# Exploring a minibinder for a PucR helix-turn-helix protein

The target is a PucR C-terminal helix-turn-helix domain-containing protein from endosymbiont 'TC1' of Trimyema compressum, or possibly one domain of it.

Target sequence: MEMKAIIRFSELGFFKLVKIGLDNSVEINRELFNYYIRYLKSLKEYNNEETFDVLVETLEKLIANNFNYSETAENLFIHGNTARYRVALVEKFCKINFKNSEDQFNMMIALKLLPLFKKVESLT

Starting binder, 64 residues: NEREELLRLLREVREEVEEFAENGGDPDEKKFILFKLVVFLEYAEAQGDPEMIRIIERLIRKLR

In silico complex, binder last:
Amino acid sequence: MEMKAIIRFSELGFFKLVKIGLDNSVEINRELFNYYIRYLKSLKEYNNEETFDVLVETLEKLIANNFNYSETAENLFIHGNTARYRVALVEKFCKINFKNSEDQFNMMIALKLLPLFKKVESLT
Amino acid sequence: NEREELLRLLREVREEVEEFAENGGDPDEKKFILFKLVVFLEYAEAQGDPEMIRIIERLIRKLR
Repeated sequence: MEMKAIIRFSELGFFKLVKIGLDNSVEINRELFNYYIRYLKSLKEYNNEETFDVLVETLEKLIANNFNYSETAENLFIHGNTARYRVALVEKFCKINFKNSEDQFNMMIALKLLPLFKKVESLT
Repeated sequence: NEREELLRLLREVREEVEEFAENGGDPDEKKFILFKLVVFLEYAEAQGDPEMIRIIERLIRKLR
């Protein structure tokens, strides 16, 4: 089964997301909102803003390096044990395991949506 | 056409905004309606559609 990637509406795929919503009784926006609830809300609620931002940066680098911890640690200028510790915190708070490729993909989606969720938060 | 269908979807969200503004509701549902409006705003900004941007921003203000 081919997994879908969401980058940004302005770059790619916005029409496809709208068409999926038009073709189905389930609103695509409810599904996108569920990624925030499932993955990012818990992480944000259990950590101060500085820690949340550090964990997000670590995840973004980990994803960009195909889950290679050594390359991720080098790109962040931290020790490999620190990178693994941060990812373990994410796994704990979100109740996921990045050995599972589905959890990897779903976190990638949630992080791509983060600017939208930050915008929603600023309006409330 | 794509723009017309998106305007139809926006009218549906407008009805949700007006119903929420009149009757109130769950704060999480308010956030969900705002999320839908932000998605449409990103689209309108990417298309450079100032009329659609103004409509969406008015709805966001009504809901805040």

The site spans the target's helical residues around K19, V26 to K41 and L116 to L123, with a loop at D23 to S25. The binder meets it mainly through its second helix. All structures and outcomes here are computed, and none has been confirmed by experiment. Each mutant is compared with the parent, the best design up to that point.

## V39I/E42Q

Binder V39 grazes the target's N29 and L116, while E42 touches F9 and L116 and forms a salt bridge with K119. Do these mutations loosen the predicted hold?

No, it becomes firmer, and this mutant becomes the parent. I39 reaches the target's V18 and L22, and Q42 keeps only L116. Added hydrophobic contact may outweigh the lost salt bridge.

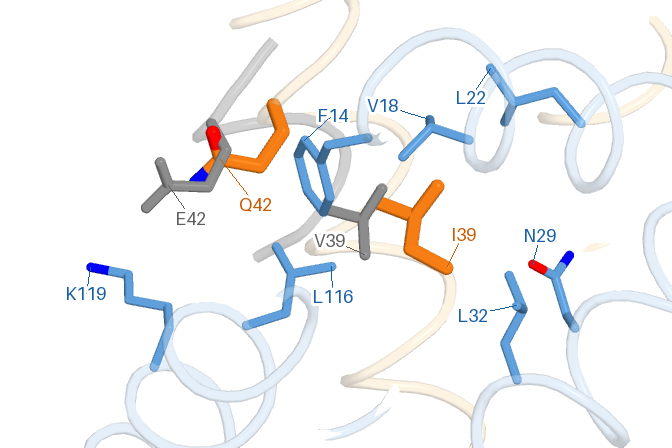
V39I/E42Q near target V18, L22, L116 and K119, with old side chains gray, new ones orange and target residues blue. The close-ups each come from a single predicted structure, whose polar contacts are dashed; the discussion ignores those that don't recur across predictions.

## E2D/I39Q

Binder E2 pairs with the target's K19, and I39 rests against V18 and L22. How would you characterize the effect on binding?

It is predicted to be neutral, so the parent stays. D2 loses the pairing, while Q39 hydrogen-bonds to the target's N29 and touches L116. Gains and losses may cancel.

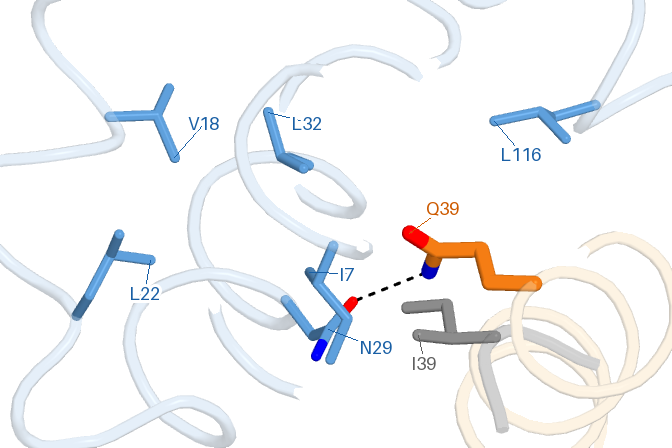
I39Q near target V18, L22, N29 and L116.

## K31H/L34M/Y43L/A46V

Binder K31 touches the target's F33, V120 and T124 and pairs with E121. Binder L34 meets L123, Y43 meets K19 and L22, and A46 meets F15. What's the verdict?

Unfavorable: predicted binding weakens, and the parent stays. M34 reaches more of the target and L43 shifts to F15 and K19, but V46 loses contact. H31 hydrogen-bonds to T124 yet gives up V120 and the salt bridge, one plausible cost.

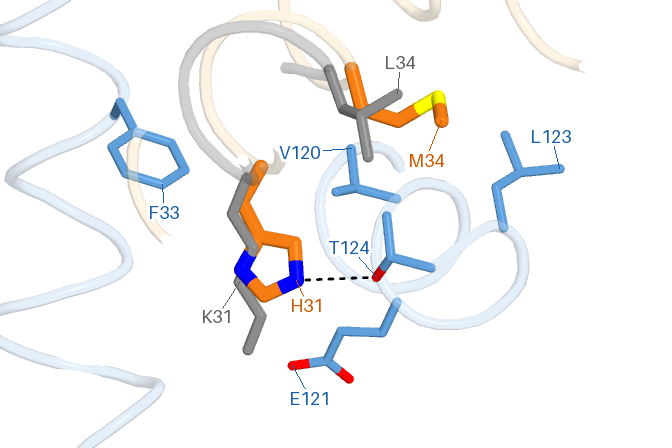
K31H/L34M near target F33, V120, E121 and L123.

## L6F/R64K

Binder L6 lies against the target's L22, and R64 brushes L123. Is binding preserved?

No, it is predicted to fall, and both mutations are dropped. K64 settles against the target's L123, but F6 and binder Y43 lose L22. The ring may fit poorly where leucine sat.

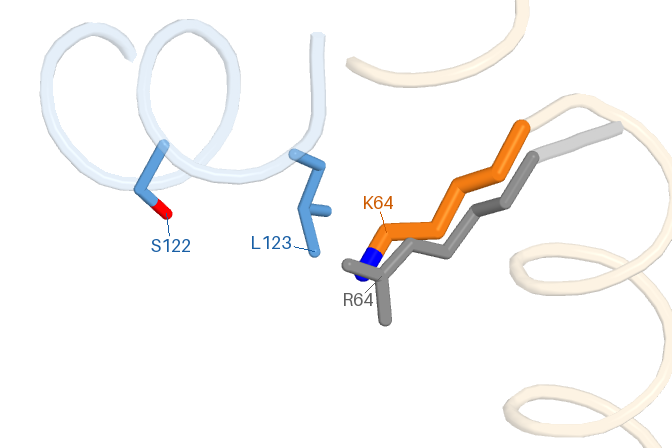
R64K beside target S122 and L123.

## E29S/V38E

Binder E29 forms a salt bridge with the target's R30, and V38 sits against L116, K119 and V120. Does this pair reduce the hold?

Yes, the predicted hold drops sharply, so the parent stays. S29 loses R30, and E38 pairs with the target's K119 but leaves V120. Placing a charge among hydrophobic side chains may cost more than its salt bridge repays.

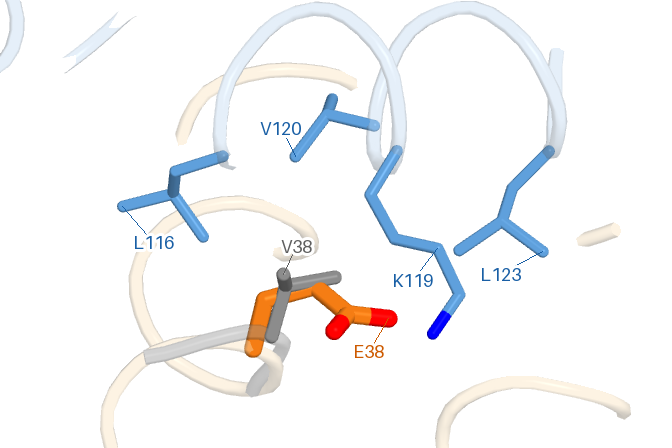
V38E near target L116, K119, V120 and L123.

## L34F/Y43Q

Binder L34 contacts the target's L123, and Y43 contacts K19 and L22. What is the effect on binding?

Predicted binding suffers, and neither mutation is kept. F34 trades the target's L123 for T124, and Q43 only skims L22 and D23. Thinner hydrophobic packing is a possible cause.

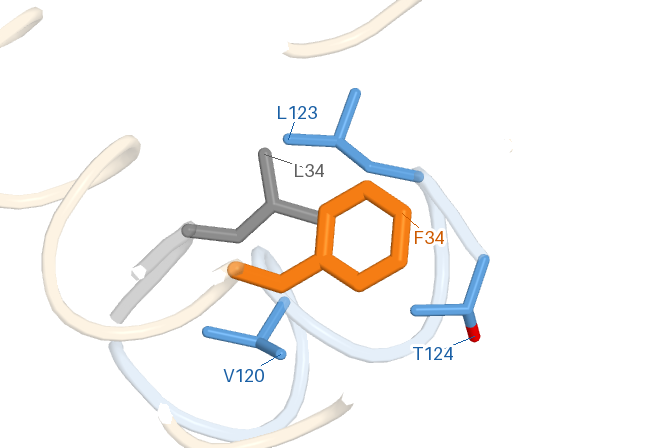
L34F near target V120, L123 and T124.

## L9F/E29R/V38T/Q42R

Binder L9 grazes the target's L22, E29 pairs with R30, V38 meets L116, K119 and V120, and Q42 meets L116. Where does the verdict fall?

Heavily against: predicted binding is far weaker, and the parent stays. The binder cannot be placed reliably, so contacts offer no explanation. Repulsion between binder R29 and target R30 is one suspect.

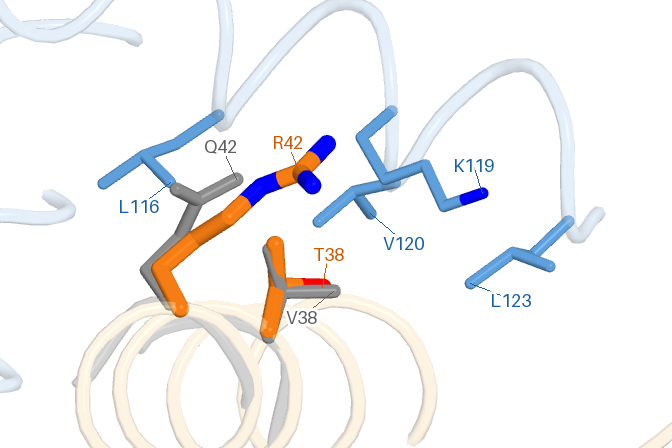
V38T/Q42R laid onto the parent's pose, near target L116, K119 and V120.

## K36G/I39V

Binder K36 leans on the target's N29, and I39 on V18 and L22. Does binding survive?

No, it is predicted to fall steeply, with no trustworthy placement, and the mutant is discarded. The starting binder already had V39, so suspicion falls on glycine, which tends to destabilize helices.

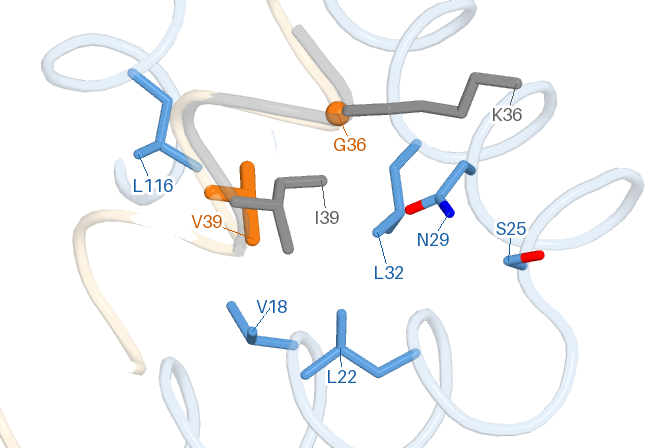
K36G/I39V laid onto the parent's pose, near target V18, L22 and N29.

## L9Y/K36L

Binder L9 has only glancing contact with the target's L22, while K36 contacts N29. Is the hold weakened?

Yes, the modelled hold is reduced, and the parent stays. Y9 touches the target's L22 and V26 and hydrogen-bonds to N29, which L36 now hardly reaches. The binder shifts, and its L6 and I39 lose L22, perhaps displaced by the tyrosine.

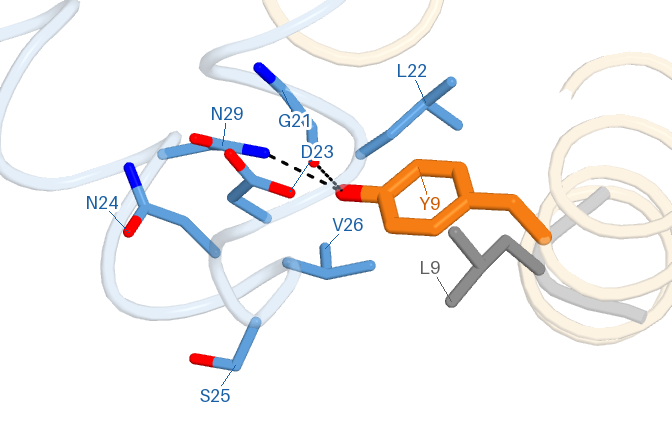
L9Y near target L22, V26 and N29.

## L9I/K31D

Binder L9 skims the target's L22, and K31 spans F33, V120, E121 and T124. How does binding respond?

Very unfavorably in the prediction, so neither mutation is kept. I9 just reaches the target's D23, and D31 retains only F33. Aspartate is short and shares the charge of target E121, which probably hurts.

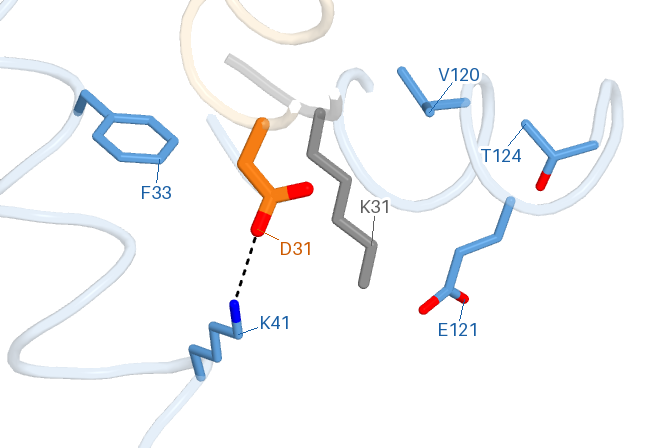
K31D near target F33, V120 and E121.

## L9N/Q42K

Binder L9 lies at the edge of the target's L22, and Q42 touches L116. What's the binding verdict?

Favorable: predicted binding strengthens, and this mutant becomes the parent. N9 hydrogen-bonds to the target's L22 backbone and touches D23, while K42 adds F14 to L116. Binder K36 also gains a hydrogen bond to target N24. Either mutation could be responsible.

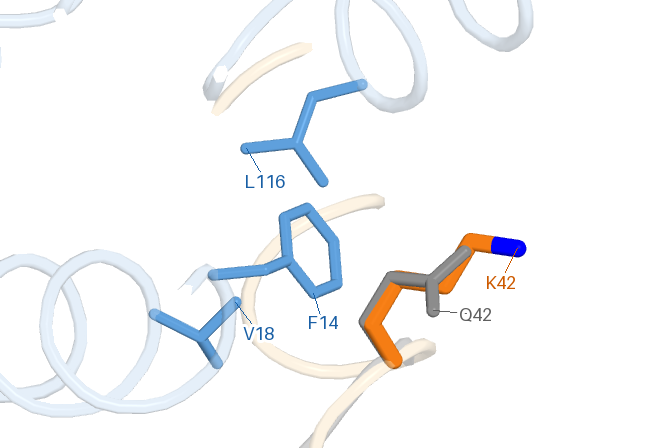
Q42K near target F14, V18 and L116.

## K31A/K36T/Y43W/I60K

Binder K31 meets the target's V120, E121 and T124, and K36 meets N24 and N29. Binder Y43 covers V18, K19 and L22, and I60 touches L123. Is binding maintained?

No, it is predicted to be far weaker, and the parent stays. No dependable arrangement emerges, and with so many contacts altered together the cause is unresolved.

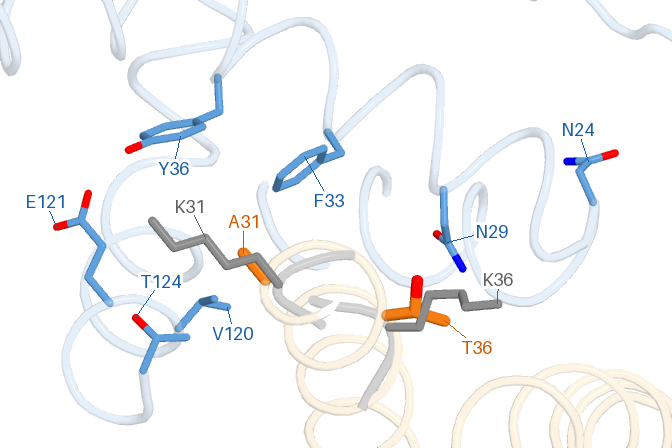
K31A/K36T laid over the site near target N24, N29, V120 and E121.

## V38I/Y43Q

Binder V38 nestles against the target's L116, K119 and V120, and Y43 against V18, K19 and L22. Do these mutations loosen the hold?

Yes, the predicted loss is large, and both are dropped. I38 trades the target's L116 for L123, Q43 only brushes N24, and binder N9 loses its backbone bond. Position 38 may have little spare room, though Y43Q could share the blame.

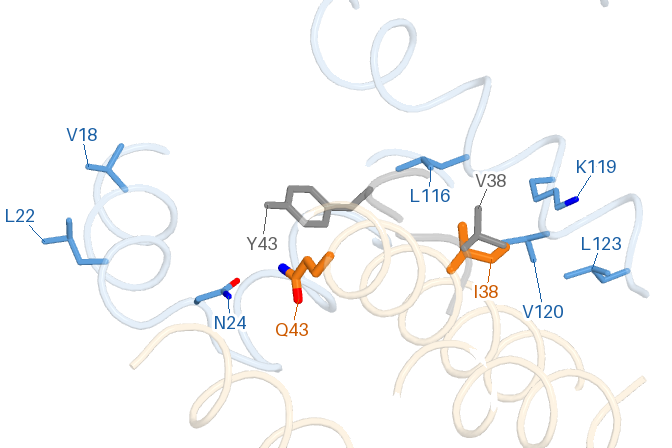
V38I/Y43Q near target L22, N24, L116 and L123.

## F32L/F40A

Binder F32 lies across the target's N29, R30 and F33, and F40 touches L22. What do the mutations do to binding?

Predicted binding suffers greatly, so the parent stays. L32 misses the target's F33, A40 scarcely reaches L22, and the salt bridge from binder E29 disappears. Removing both rings probably leaves gaps.

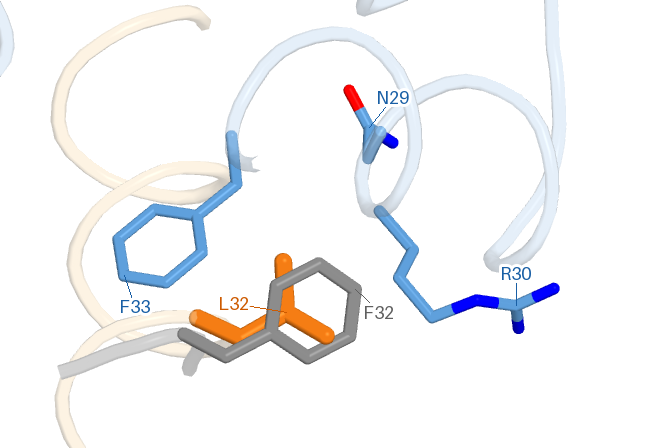
F32L near target N29, R30 and F33.

## E16M/K36N/Y43L/R64Q

Binder E16 grazes the target's N24, and K36 hydrogen-bonds to it while touching N29. Binder Y43 covers V18, K19 and L22, and R64 brushes L123. What's the verdict here?

Favorable: predicted binding is stronger, making this the parent. N36 hydrogen-bonds to the target's N29 and Q64 to its L123 backbone, while L43 meets N24 and M16 skims V26. Binder N9 now bonds to the backbone of target D23 and N24. This polar network may explain the gain, though no mutation is isolated. Y43L appeared earlier in a losing mutant, so its companions seem to matter.

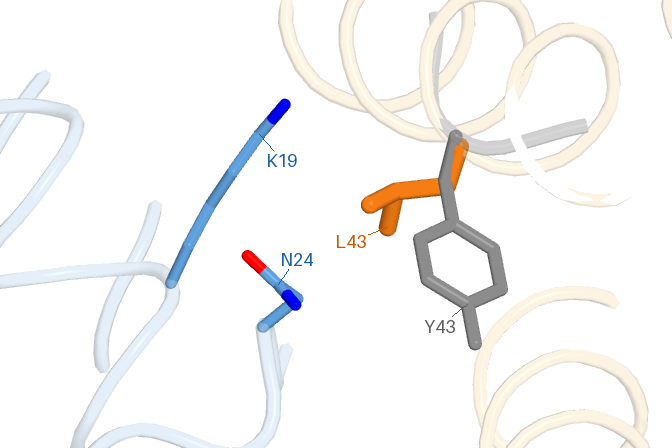
Y43L near target K19 and N24, with the old binder laid onto the new pose.

## D28N/I60S

Binder D28 touches the target's I37 and pairs with K41, and I60 rests on L123. Is binding preserved in this mutant?

No, it is predicted to decline, and the parent stays. N28 loses the salt bridge and S60 loses steady contact. Both ends of the interface probably loosen.

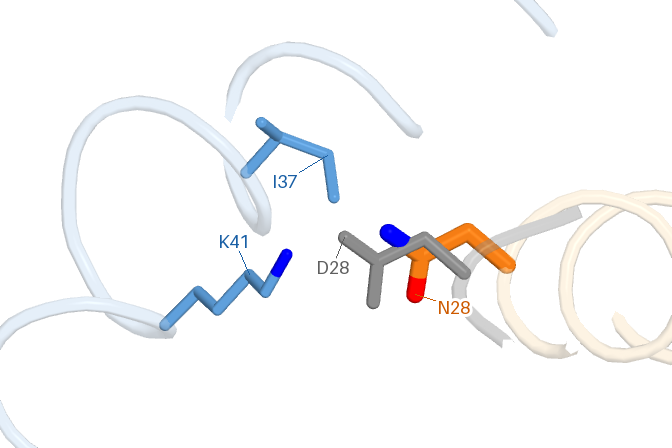
D28N beside target I37 and K41.

## E22K/F40Y

Binder E22 has no lasting target contact, and F40 now skims the target's N24 and N29. Does the hold suffer?

No, the predicted hold is essentially unaffected, and the parent stays. K22 remains out of contact, while Y40 hydrogen-bonds to the target's N29 and N24 backbone. These bonds may merely replace bonds to water.

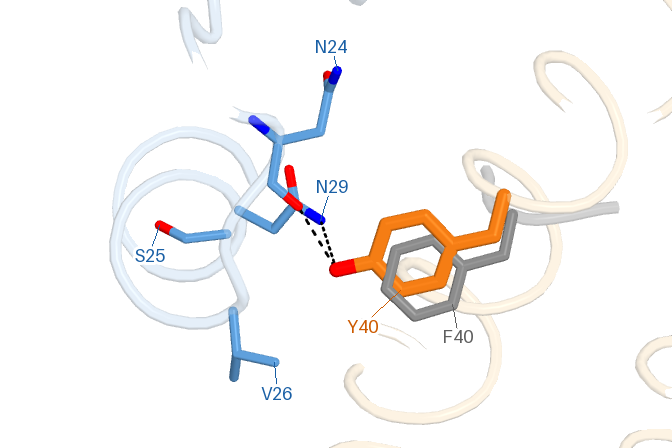
F40Y near target N24 and N29.

## N9Q/I39E

Binder N9 bonds to the backbone of target D23 and N24, while I39 now only grazes N24, N29 and L116. How is binding affected?

Unfavorably, by prediction, so neither mutation is kept. Q9 bonds to the target's N24 and V26 backbone instead. E39 pairs with target K19 and touches L22, but sits near the like-charged D23, which may offset those gains.

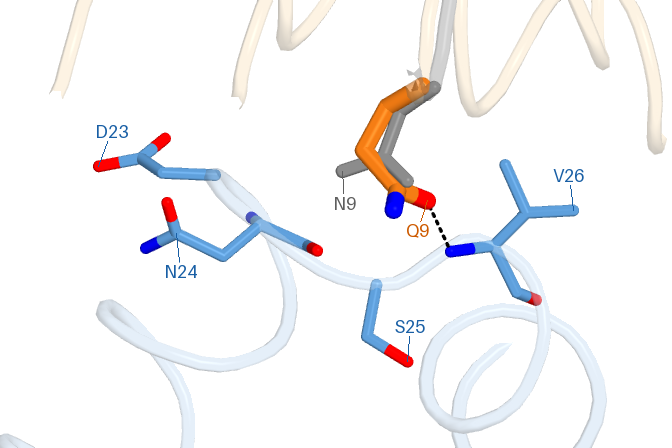
N9Q beside target D23, N24 and V26.

## E12Q/E29N/K31F/N36L

Binder E12 touches the target's V26, E29 pairs with R30, K31 meets F33 and V120 and pairs with E121, and N36 bonds to N29. Which way does the verdict go?

Strongly unfavorable: predicted binding is far weaker, and the parent stays. The binder shifts, Q12 leaves the target's V26, and L36 hardly touches N29. F31 adds target F117 and N29 of the binder hydrogen-bonds to R30, but both salt bridges vanish along with binder N9's backbone bonds, a likely source of the loss.

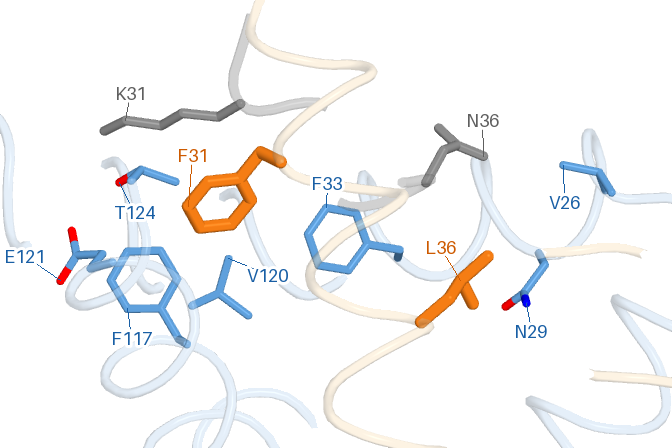
K31F/N36L near target N29, F33, F117 and E121.

## What this target wants from a binder

The best design carries L9N/E16M/K36N/V39I/E42K/Y43L/R64Q. It is predicted to bind far better than the start, with a confidently modelled interface.

Final binder: NEREELLRNLREVREMVEEFAENGGDPDEKKFILFNLVIFLKLAEAQGDPEMIRIIERLIRKLQ

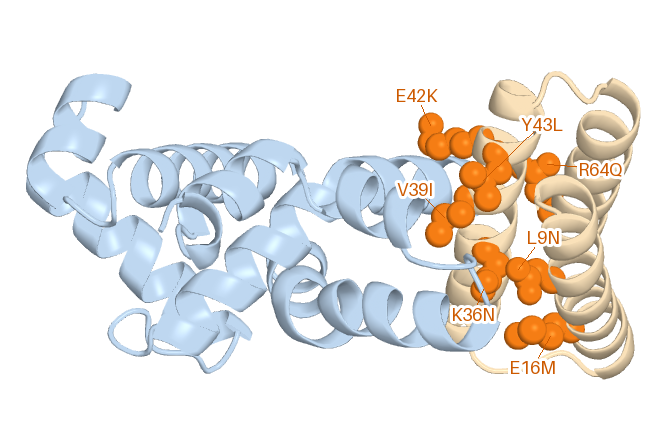
The whole final complex, with the target pale blue, the binder pale orange and side chains that differ from the start as orange spheres.

The predictions favor a hydrophobic center on the binder's second helix. Binder F35, never mutated, contacts the target's L32, F33, L116, F117 and V120, and aromatic F32 covers V26, R30 and F33. Binder L34 and I60 supply aliphatic contact with target L123. Position 38 appears to suit a small hydrophobic residue, since every mutant replacing its valine fares far worse.

Around that center, the predictions favor complementary charges: binder D28 with target K41, E29 with R30, and K31 with E121. They also favor neutral hydrogen-bonding side chains, with binder N9 at the target's D23 and N24 backbone, N36 at N29, and Q64 at the L123 backbone. Binder position 42 keeps contact with target L116 without needing an acid.

The models discourage breaking those three charge pairs, placing acids at binder 31, 38 or 39, putting glycine at 36, and shrinking F32 and F40 together. Because the mutations always come in groups, these preferences remain inferences, and an added contact alone does not guarantee better predicted binding.